Scientist: The target is a DUF402 domain-containing protein from Actinomycetes.

Target sequence: MPNPELACTPDWRRTGNSYFPVAAMVDGQWWVLRINCFPDHALWTLFVNGEPRFDIDDTPPSWGKPSDPSAPLLDQQAAWEALGPVRDLVAYGSEVGDPCDNPFCCG

Starting minibinder: SAALERARRRMEAEVRRIVAALNRIAPHLSPLRPEFEQLSPHRVRVRIIDVGTGEVLGDFIAPLEGNYVDMQEVRARILEAYYRQ

This is the structural model for those sequences.
């Protein structure tokens, strides 16, 4: 089944990071959403334990409102653990060795 | 300064472009509209308005540092407003 993550209901929590503002622990793995330089690129990229899964503009209803500011904030240790695998993947395309150099997304 | 004015205009233009694009991908939602108020040479207040309800869904300060604006922080704050709808 392609992109089975779209049918899941992650418990998105705030990370405090503006590049990766939300993460969820799902079945022992950290799911992390990166905000890309929308609209030049798709709005989000999903990473699961640091592995890129897919790009998406609007998230499915099953994900609720991942960037809702009322969502709980991860404590610092959890945020550090969630973001560790993606720490160097800030720029769109860095995950495939072709990082965007646009000043408004890579800058 | 000329650098600060360029940064402000780039930031405001990019915000308008992001909001317009969000409105296009979510035609089932009430459109959003940005409003800007320059509070000082280094501080622009950005409000994100739900056009259908008049509600202010986002209200934040975008700091300008010479010719620099942290657009990723601005983008994240716009998305928070978008997901409040």
């Amino acid at each position: 089944m392609p992109n089975p993550e779209l049918a899941c209901t992650p418990d998105w929590r705030r990370t405090g990071n503006s590049y990766f503002p939300v993460a969820a622990m799902v079945d022992g793995q950290w799911w992390v959403l990166r905000i890309n330089c929308f609209p030049d690129h798709a709005l989000w990229t999903l990473f699961v334990n640091g592995e890129p899964r897919f790009d998406i503009d609007d998230t499915p209803p099953s994900w609720g409102k991942p960037s809702d500011p009322s969502a709980p904030l991860l404590d610092q240790q959890a945020a550090w653990e969630a973001l560790g695998p993606v720490r160097d993947l800030v720029a769109y395309g860095s995950e495939v060795g072709d990082p965007c150099d646009n000043p408004f997304c890579c800058g | 300064s000329a650098a600060l004015e360029r940064a402000r205009r780039r930031m405001e233009a990019e915000v308008r472009r992001i909001v317009a694009a969000l409105n296009r991908i979510a035609p089932h939602l009430s459109p959003l509209r940005p409003e800007f108020e320059q509070l000082s040479p280094h501080r622009v207040r950005v409000r994100i308005i739900d056009v259908g309800t008049g509600e202010v869904l986002g209200d934040f300060i975008a700091p300008l540092e010479g010719n620099y604006v942290d657009m990723q922080e601005v983008r994240a704050r716009i998305l928070e407003a978008y997901y409040r709808q």

Colleague: All structures and binding outcomes here are predicted by a model, not measured.

Scientist: What do A26→S and S40→T do to the starting binder?

Colleague: The modelled interface is essentially unchanged. Neither position, one in a loop and one in the first strand, touches the target steadily before or after. The starting design remains the parent, the best so far, on which each mutant is built.

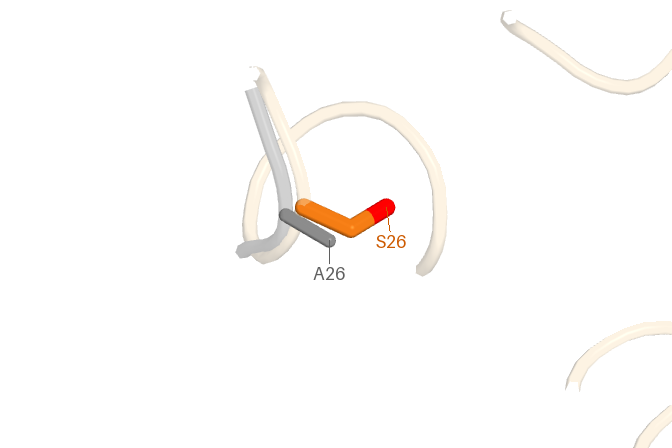
A26→S, with the old side chain gray and the new one orange; target residues, blue in close-ups, are too distant to appear here. Throughout, dashed lines are the polar contacts of just the one model drawn; some don't hold up in repeat predictions, and the text doesn't count them.

Scientist: What about I25→Y in helix 1 with R75→N in helix 2?

Colleague: That is a large predicted loss. The tyrosine adds hydrogen bonds to target D58, while the shorter asparagine bonds to the backbone of target F38 but leaves I35. The binder shifts, and its Y83 loses a hydrogen bond to target W44. The new bonds may not compensate for that disturbance.

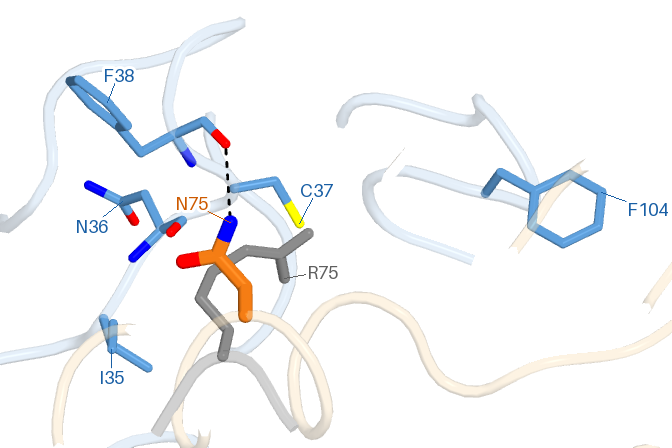
R75→N beside target I35, C37 and F38.

Scientist: And A21→F, Y83→D and R84→L together?

Colleague: The modelled interface deteriorates sharply. In the parent, A21 meets target F38 and P39, Y83 lies against target W44 and K65 to S67, and R84 rests on target P69. The mutant cannot be placed reliably, so there are no new contacts to explain the loss.

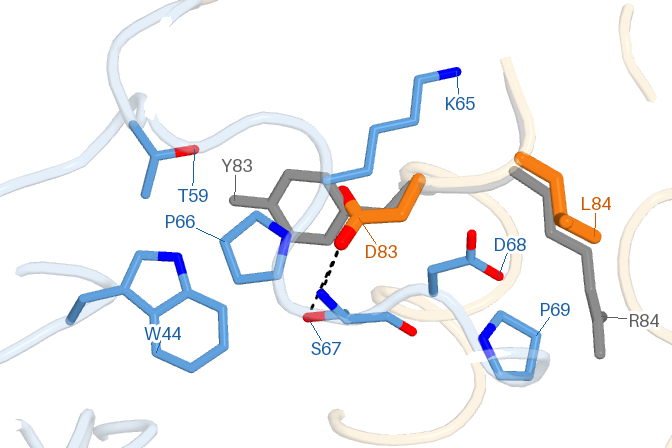
Y83→D and R84→L near target W44, K65, S67 and P69.

Scientist: Suppose A21→F and Y83→D come with I25→L instead?

Colleague: Again the predicted loss is large, with no dependable binding position. The parent's I25 touches target F38 and D57. Leucine is a conservative replacement, whereas aspartate at 83 removes a whole aromatic ring, but their effects cannot be separated here.

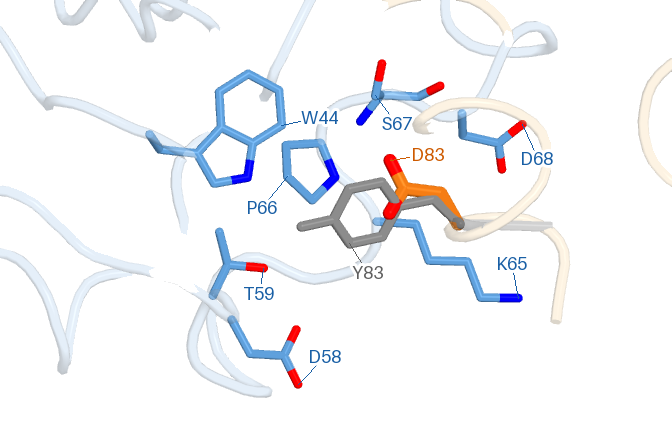
Y83→D overlaid on the parent's pose, near target W44, K65 and S67.

Scientist: How does the binder fare with R17→H, R75→Y and L79→R?

Colleague: Its modelled interface deteriorates badly, and its placement becomes uncertain. The parent's R17 forms a salt bridge with target D40, R75 lies along target I35 and C37, and L79 nestles against target I35, L43 and W44. Losing an ion pair or pushing a charge into that hydrophobic patch could each be costly.

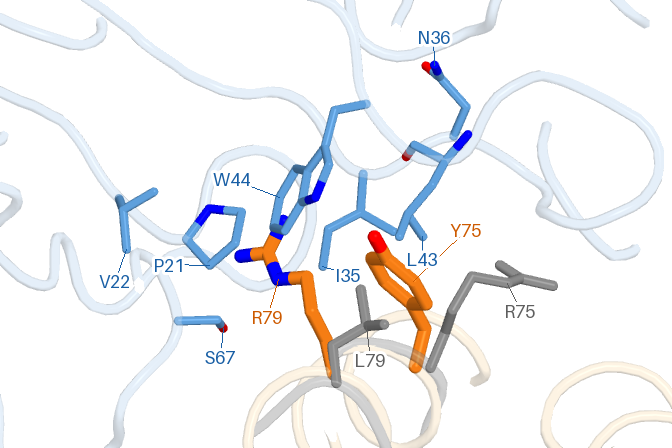
R75→Y and L79→R on the parent's pose, with target I35, L43 and W44.

Scientist: What happens with A21→F, A76→L and Y83→D?

Colleague: This gives a predicted gain and becomes the parent. F21 keeps alanine's contacts with target F38 and P39 and extends to L43 and D57. In helix 2, where A76 only grazed the surface, L76 sits against target S18, P21 and I35. D83 gives up target W44 but hydrogen bonds to the backbone and side chain of S67. Since the other two mutations also appear in heavy losses, L76 may be important, though no mutant isolates it.

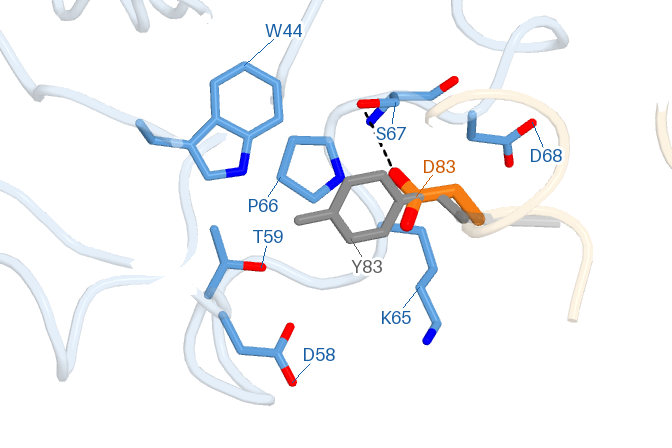
Y83→D beside target W44, K65 and S67.

Scientist: From that parent, what do E14→N, I25→R and Q72→M give?

Colleague: A predicted loss. N14 removes a negative charge near target D40, and R25 turns a packing contact with target D58 into a salt bridge, both seemingly helpful. But methionine cannot keep Q72's hydrogen bonds to the backbone of target S18 and I35, and binder L76 and L79 both lose target I35. Those costs may outweigh the better charge pairing.

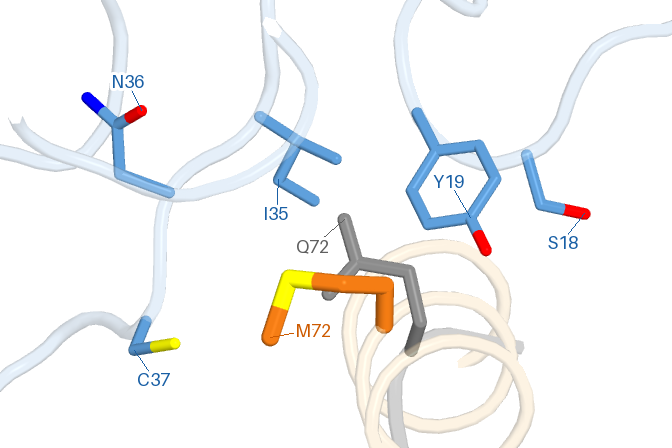
Q72→M among target S18, Y19, I35, N36 and C37.

Scientist: How about R10→L with E80→L?

Colleague: The modelled interface deteriorates markedly. L10 still touches target F104, as arginine did, and L80 keeps target P69 while adding S67. Binder Q72 stops packing against target S18, but such modest changes do not explain a loss this large.

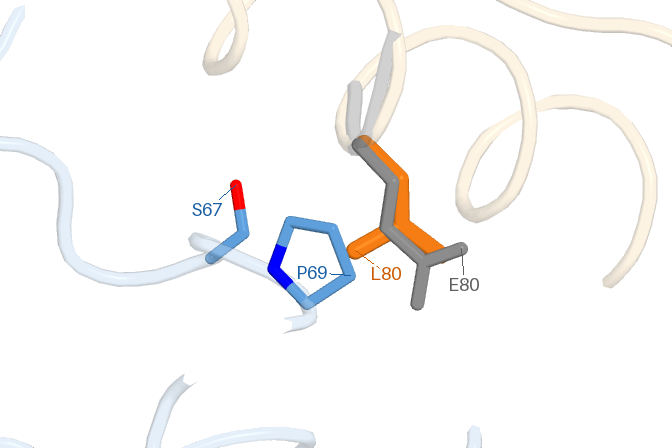
E80→L next to target S67 and P69.

Scientist: And I25→L with E80→M?

Colleague: The modelled interface improves, and both mutations carry forward. The partners stay the same: target D57 and D58 for position 25, and target P69 for position 80. Methionine might fit the proline ring better than glutamate does, but hydrophobicity alone is a doubtful explanation, given the loss with the mutant containing L80.

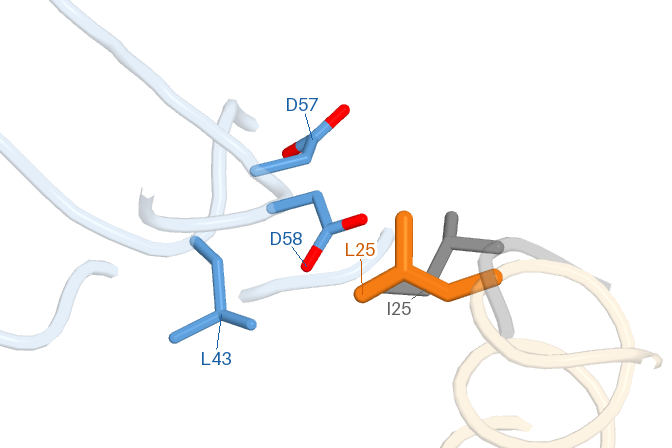
I25→L near target L43, D57 and D58.

Scientist: What follows from F21→I, R75→L and M80→G?

Colleague: A heavy predicted loss, with no trustworthy arrangement of the complex. The mutations remove the ring lying on target F38 and P39, the arginine that hydrogen bonds to F38's backbone, and the side chain covering target P69. Glycine may also loosen helix 2.

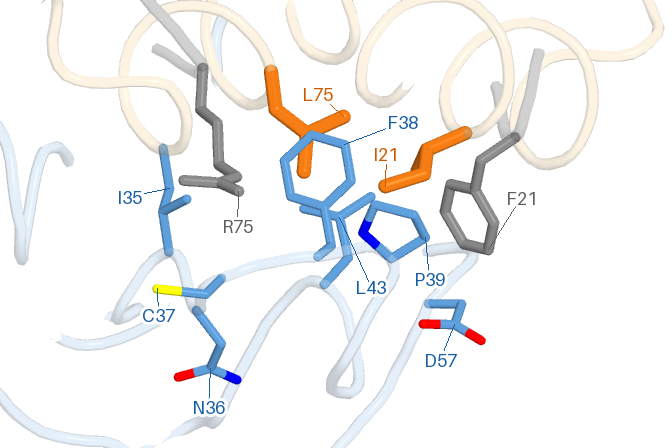
F21→I and R75→L on the parent's pose, with target C37, F38, P39 and D57.

Scientist: What if helix 2 takes E73→S, M80→T and D83→N?

Colleague: The predicted loss is large. E73 only brushes target S18, and serine makes no steady contact, while T80 still reaches target P69. N83 keeps the hydrogen bond to the side chain of target S67 but loses the one to its backbone, and binder Q72 lets go of target S18. Weaker anchoring at both ends of the helix may be responsible.

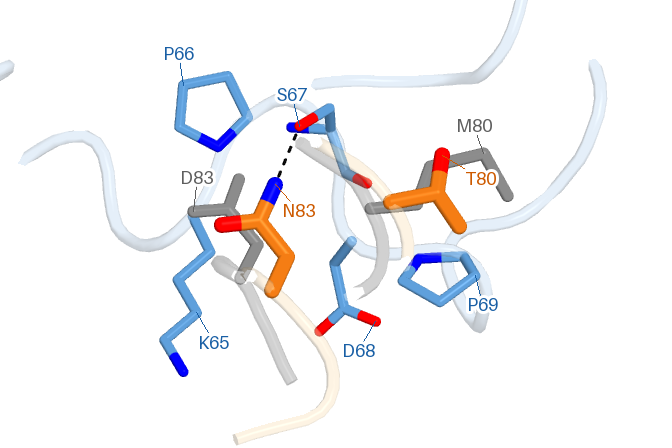
D83→N and M80→T along target K65 to P69.

Scientist: What about A3→E, V69→F and Q72→T?

Colleague: They bring a predicted gain, so this mutant is the new parent. Positions 3, in helix 1, and 69, in a loop, have no lasting target contact before or after. T72 stays against target S18 and Y19 without glutamine's hydrogen bonds. Elsewhere, the backbone of binder Q85 gains a bond to target K65, while binder L76 loses target I35. The contacts offer no clear reason for the gain.

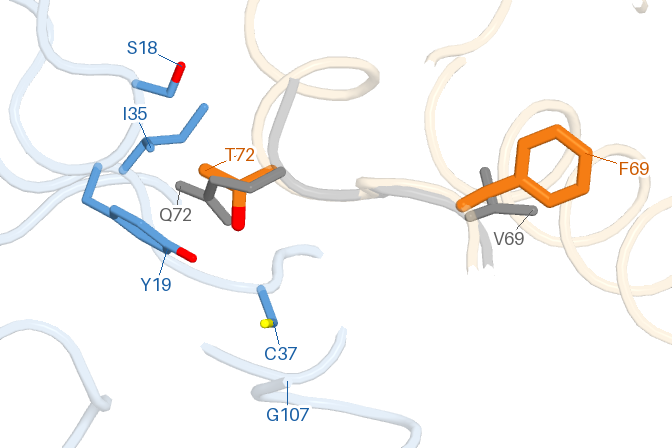
Q72→T and V69→F with target S18, Y19, I35 and C37.

Scientist: How do F21→L, L76→M and D83→E compare with that parent?

Colleague: The modelled interface deteriorates greatly. L21 no longer reaches target D57, M76 only skims target P21 where leucine sat firmly, and E83 loses the hydrogen bonds to target S67. Each mutation preserves hydrophobicity or charge, which suggests that shape and length matter too.

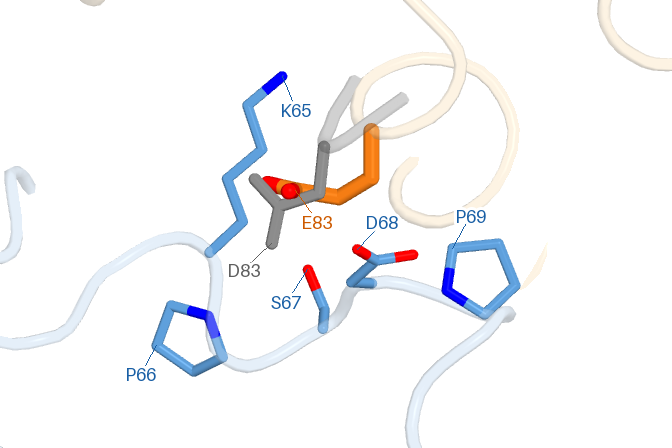
D83→E beside target K65 and S67.

Scientist: And T72→W, R75→W and M80→I?

Colleague: There is a large predicted loss, and the binder finds no convincing position. In the parent, T72 fits against target S18 and Y19, R75 against target C37 and F38, and M80 against target P69. Two tryptophans a helical turn apart may be too bulky for this surface.

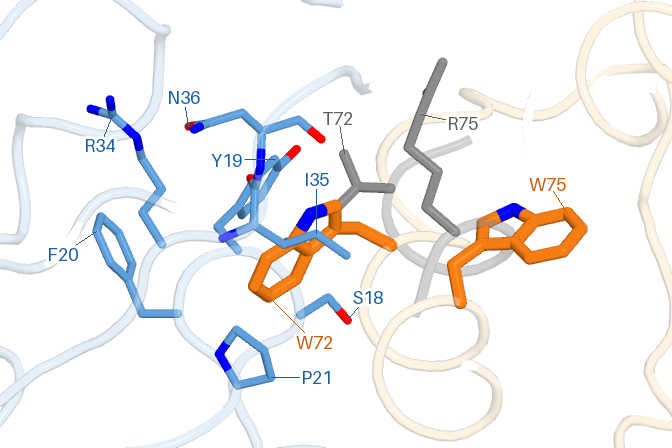
R75→W and T72→W on the parent's pose, near target S18, Y19, I35 and N36.

Scientist: What comes of I18→K, F21→N and D83→N?

Colleague: The modelled interface deteriorates severely, leaving the placement unresolved. Binder I18 and F21 both contact target F38 in the parent, so charged or polar replacements plausibly deprive that ring of hydrophobic partners. N83 might again weaken the hold on target S67.

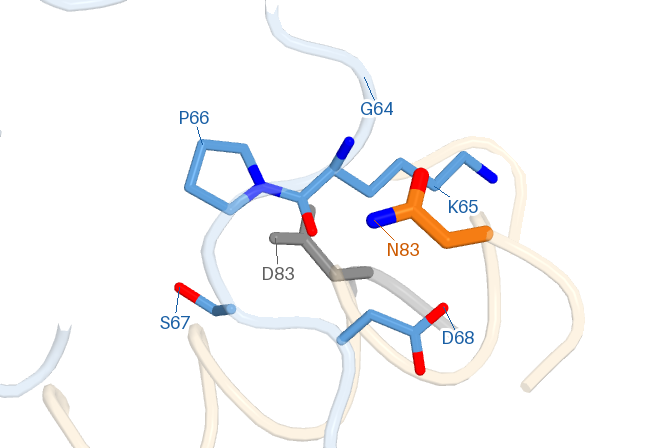
D83→N overlaid on the parent's pose, beside target K65 and S67.

Scientist: Suppose the mutations are F21→I, R75→I and L76→A?

Colleague: The result is a steep predicted loss, with no reliable new contacts to read. Isoleucine cannot reproduce R75's hydrogen bond to target F38, it offers that residue less surface than F21 does, and alanine probably falls short of target P21, which L76 touches. Any of these could contribute.

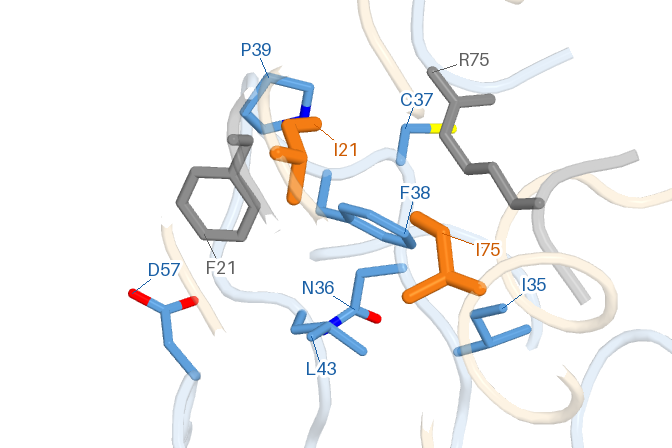
F21→I and R75→I on the parent's pose, near target C37, F38, P39 and D57.

Scientist: And F21→I with L25→Y and R75→Q?

Colleague: The modelled interface deteriorates substantially. Y25 adds contact with target F38 and a hydrogen bond to D57, and Q75 bonds to the backbone of target N36 as well as F38. Yet I21 loses target D57, and binder positions 22 and 75 no longer pack against target F38. Extra hydrogen bonds apparently do not make up for the altered fit.

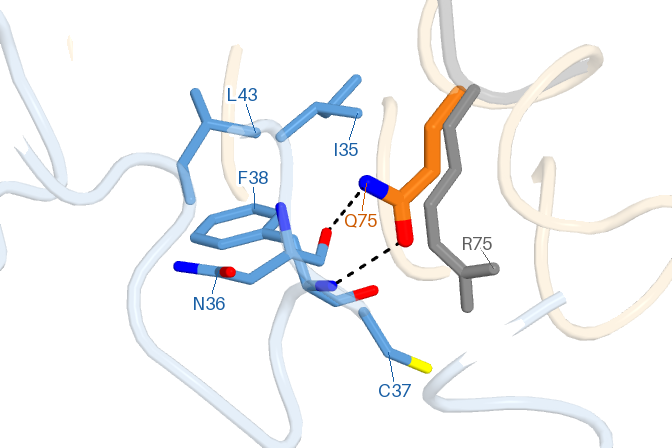
R75→Q beside target N36, C37 and F38.

Scientist: Which design is best overall?

Colleague: The one carrying A3→E, A21→F, I25→L, V69→F, Q72→T, A76→L, E80→M and Y83→D. It shows a large predicted gain over the start, with a confidently modelled interface.

Its sequence: SAELERARRRMEAEVRRIVAFLNRLAPHLSPLRPEFEQLSPHRVRVRIIDVGTGEVLGDFIAPLEGNYFDMTEVRLRILMAYDRQ

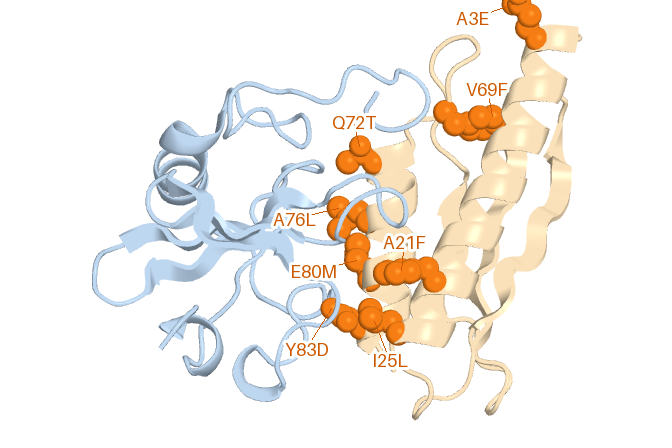
The final complex, with the target pale blue, the binder pale orange and side chains that differ from the start as orange spheres.

Scientist: So what does this target want from a binder?

Colleague: The predictions favor two helices with a hydrophobic center and polar anchors, though the mutations come in groups, so single-residue preferences are inferences. On helix 1, they favor I18, L22 and an aromatic F21 around target F38, leucine at 25 beside target D57 and D58, and a positive R17 paired with target D40.

On helix 2, they favor a compact T72 against target S18 and Y19, and R75 bonding to the backbone of target F38. Nonpolar side chains follow: L76 on target P21, L79 on target I35, L43 and W44, and M80 on target P69. With L76 present, a short aspartate at 83 suits target S67.

They disfavor mutants that replace R75, trade F21 for a smaller side chain, or change D83 to asparagine or glutamate. Charges at binder positions 18 and 79 also look risky, as does adding a hydrogen bond or salt bridge at the expense of existing packing.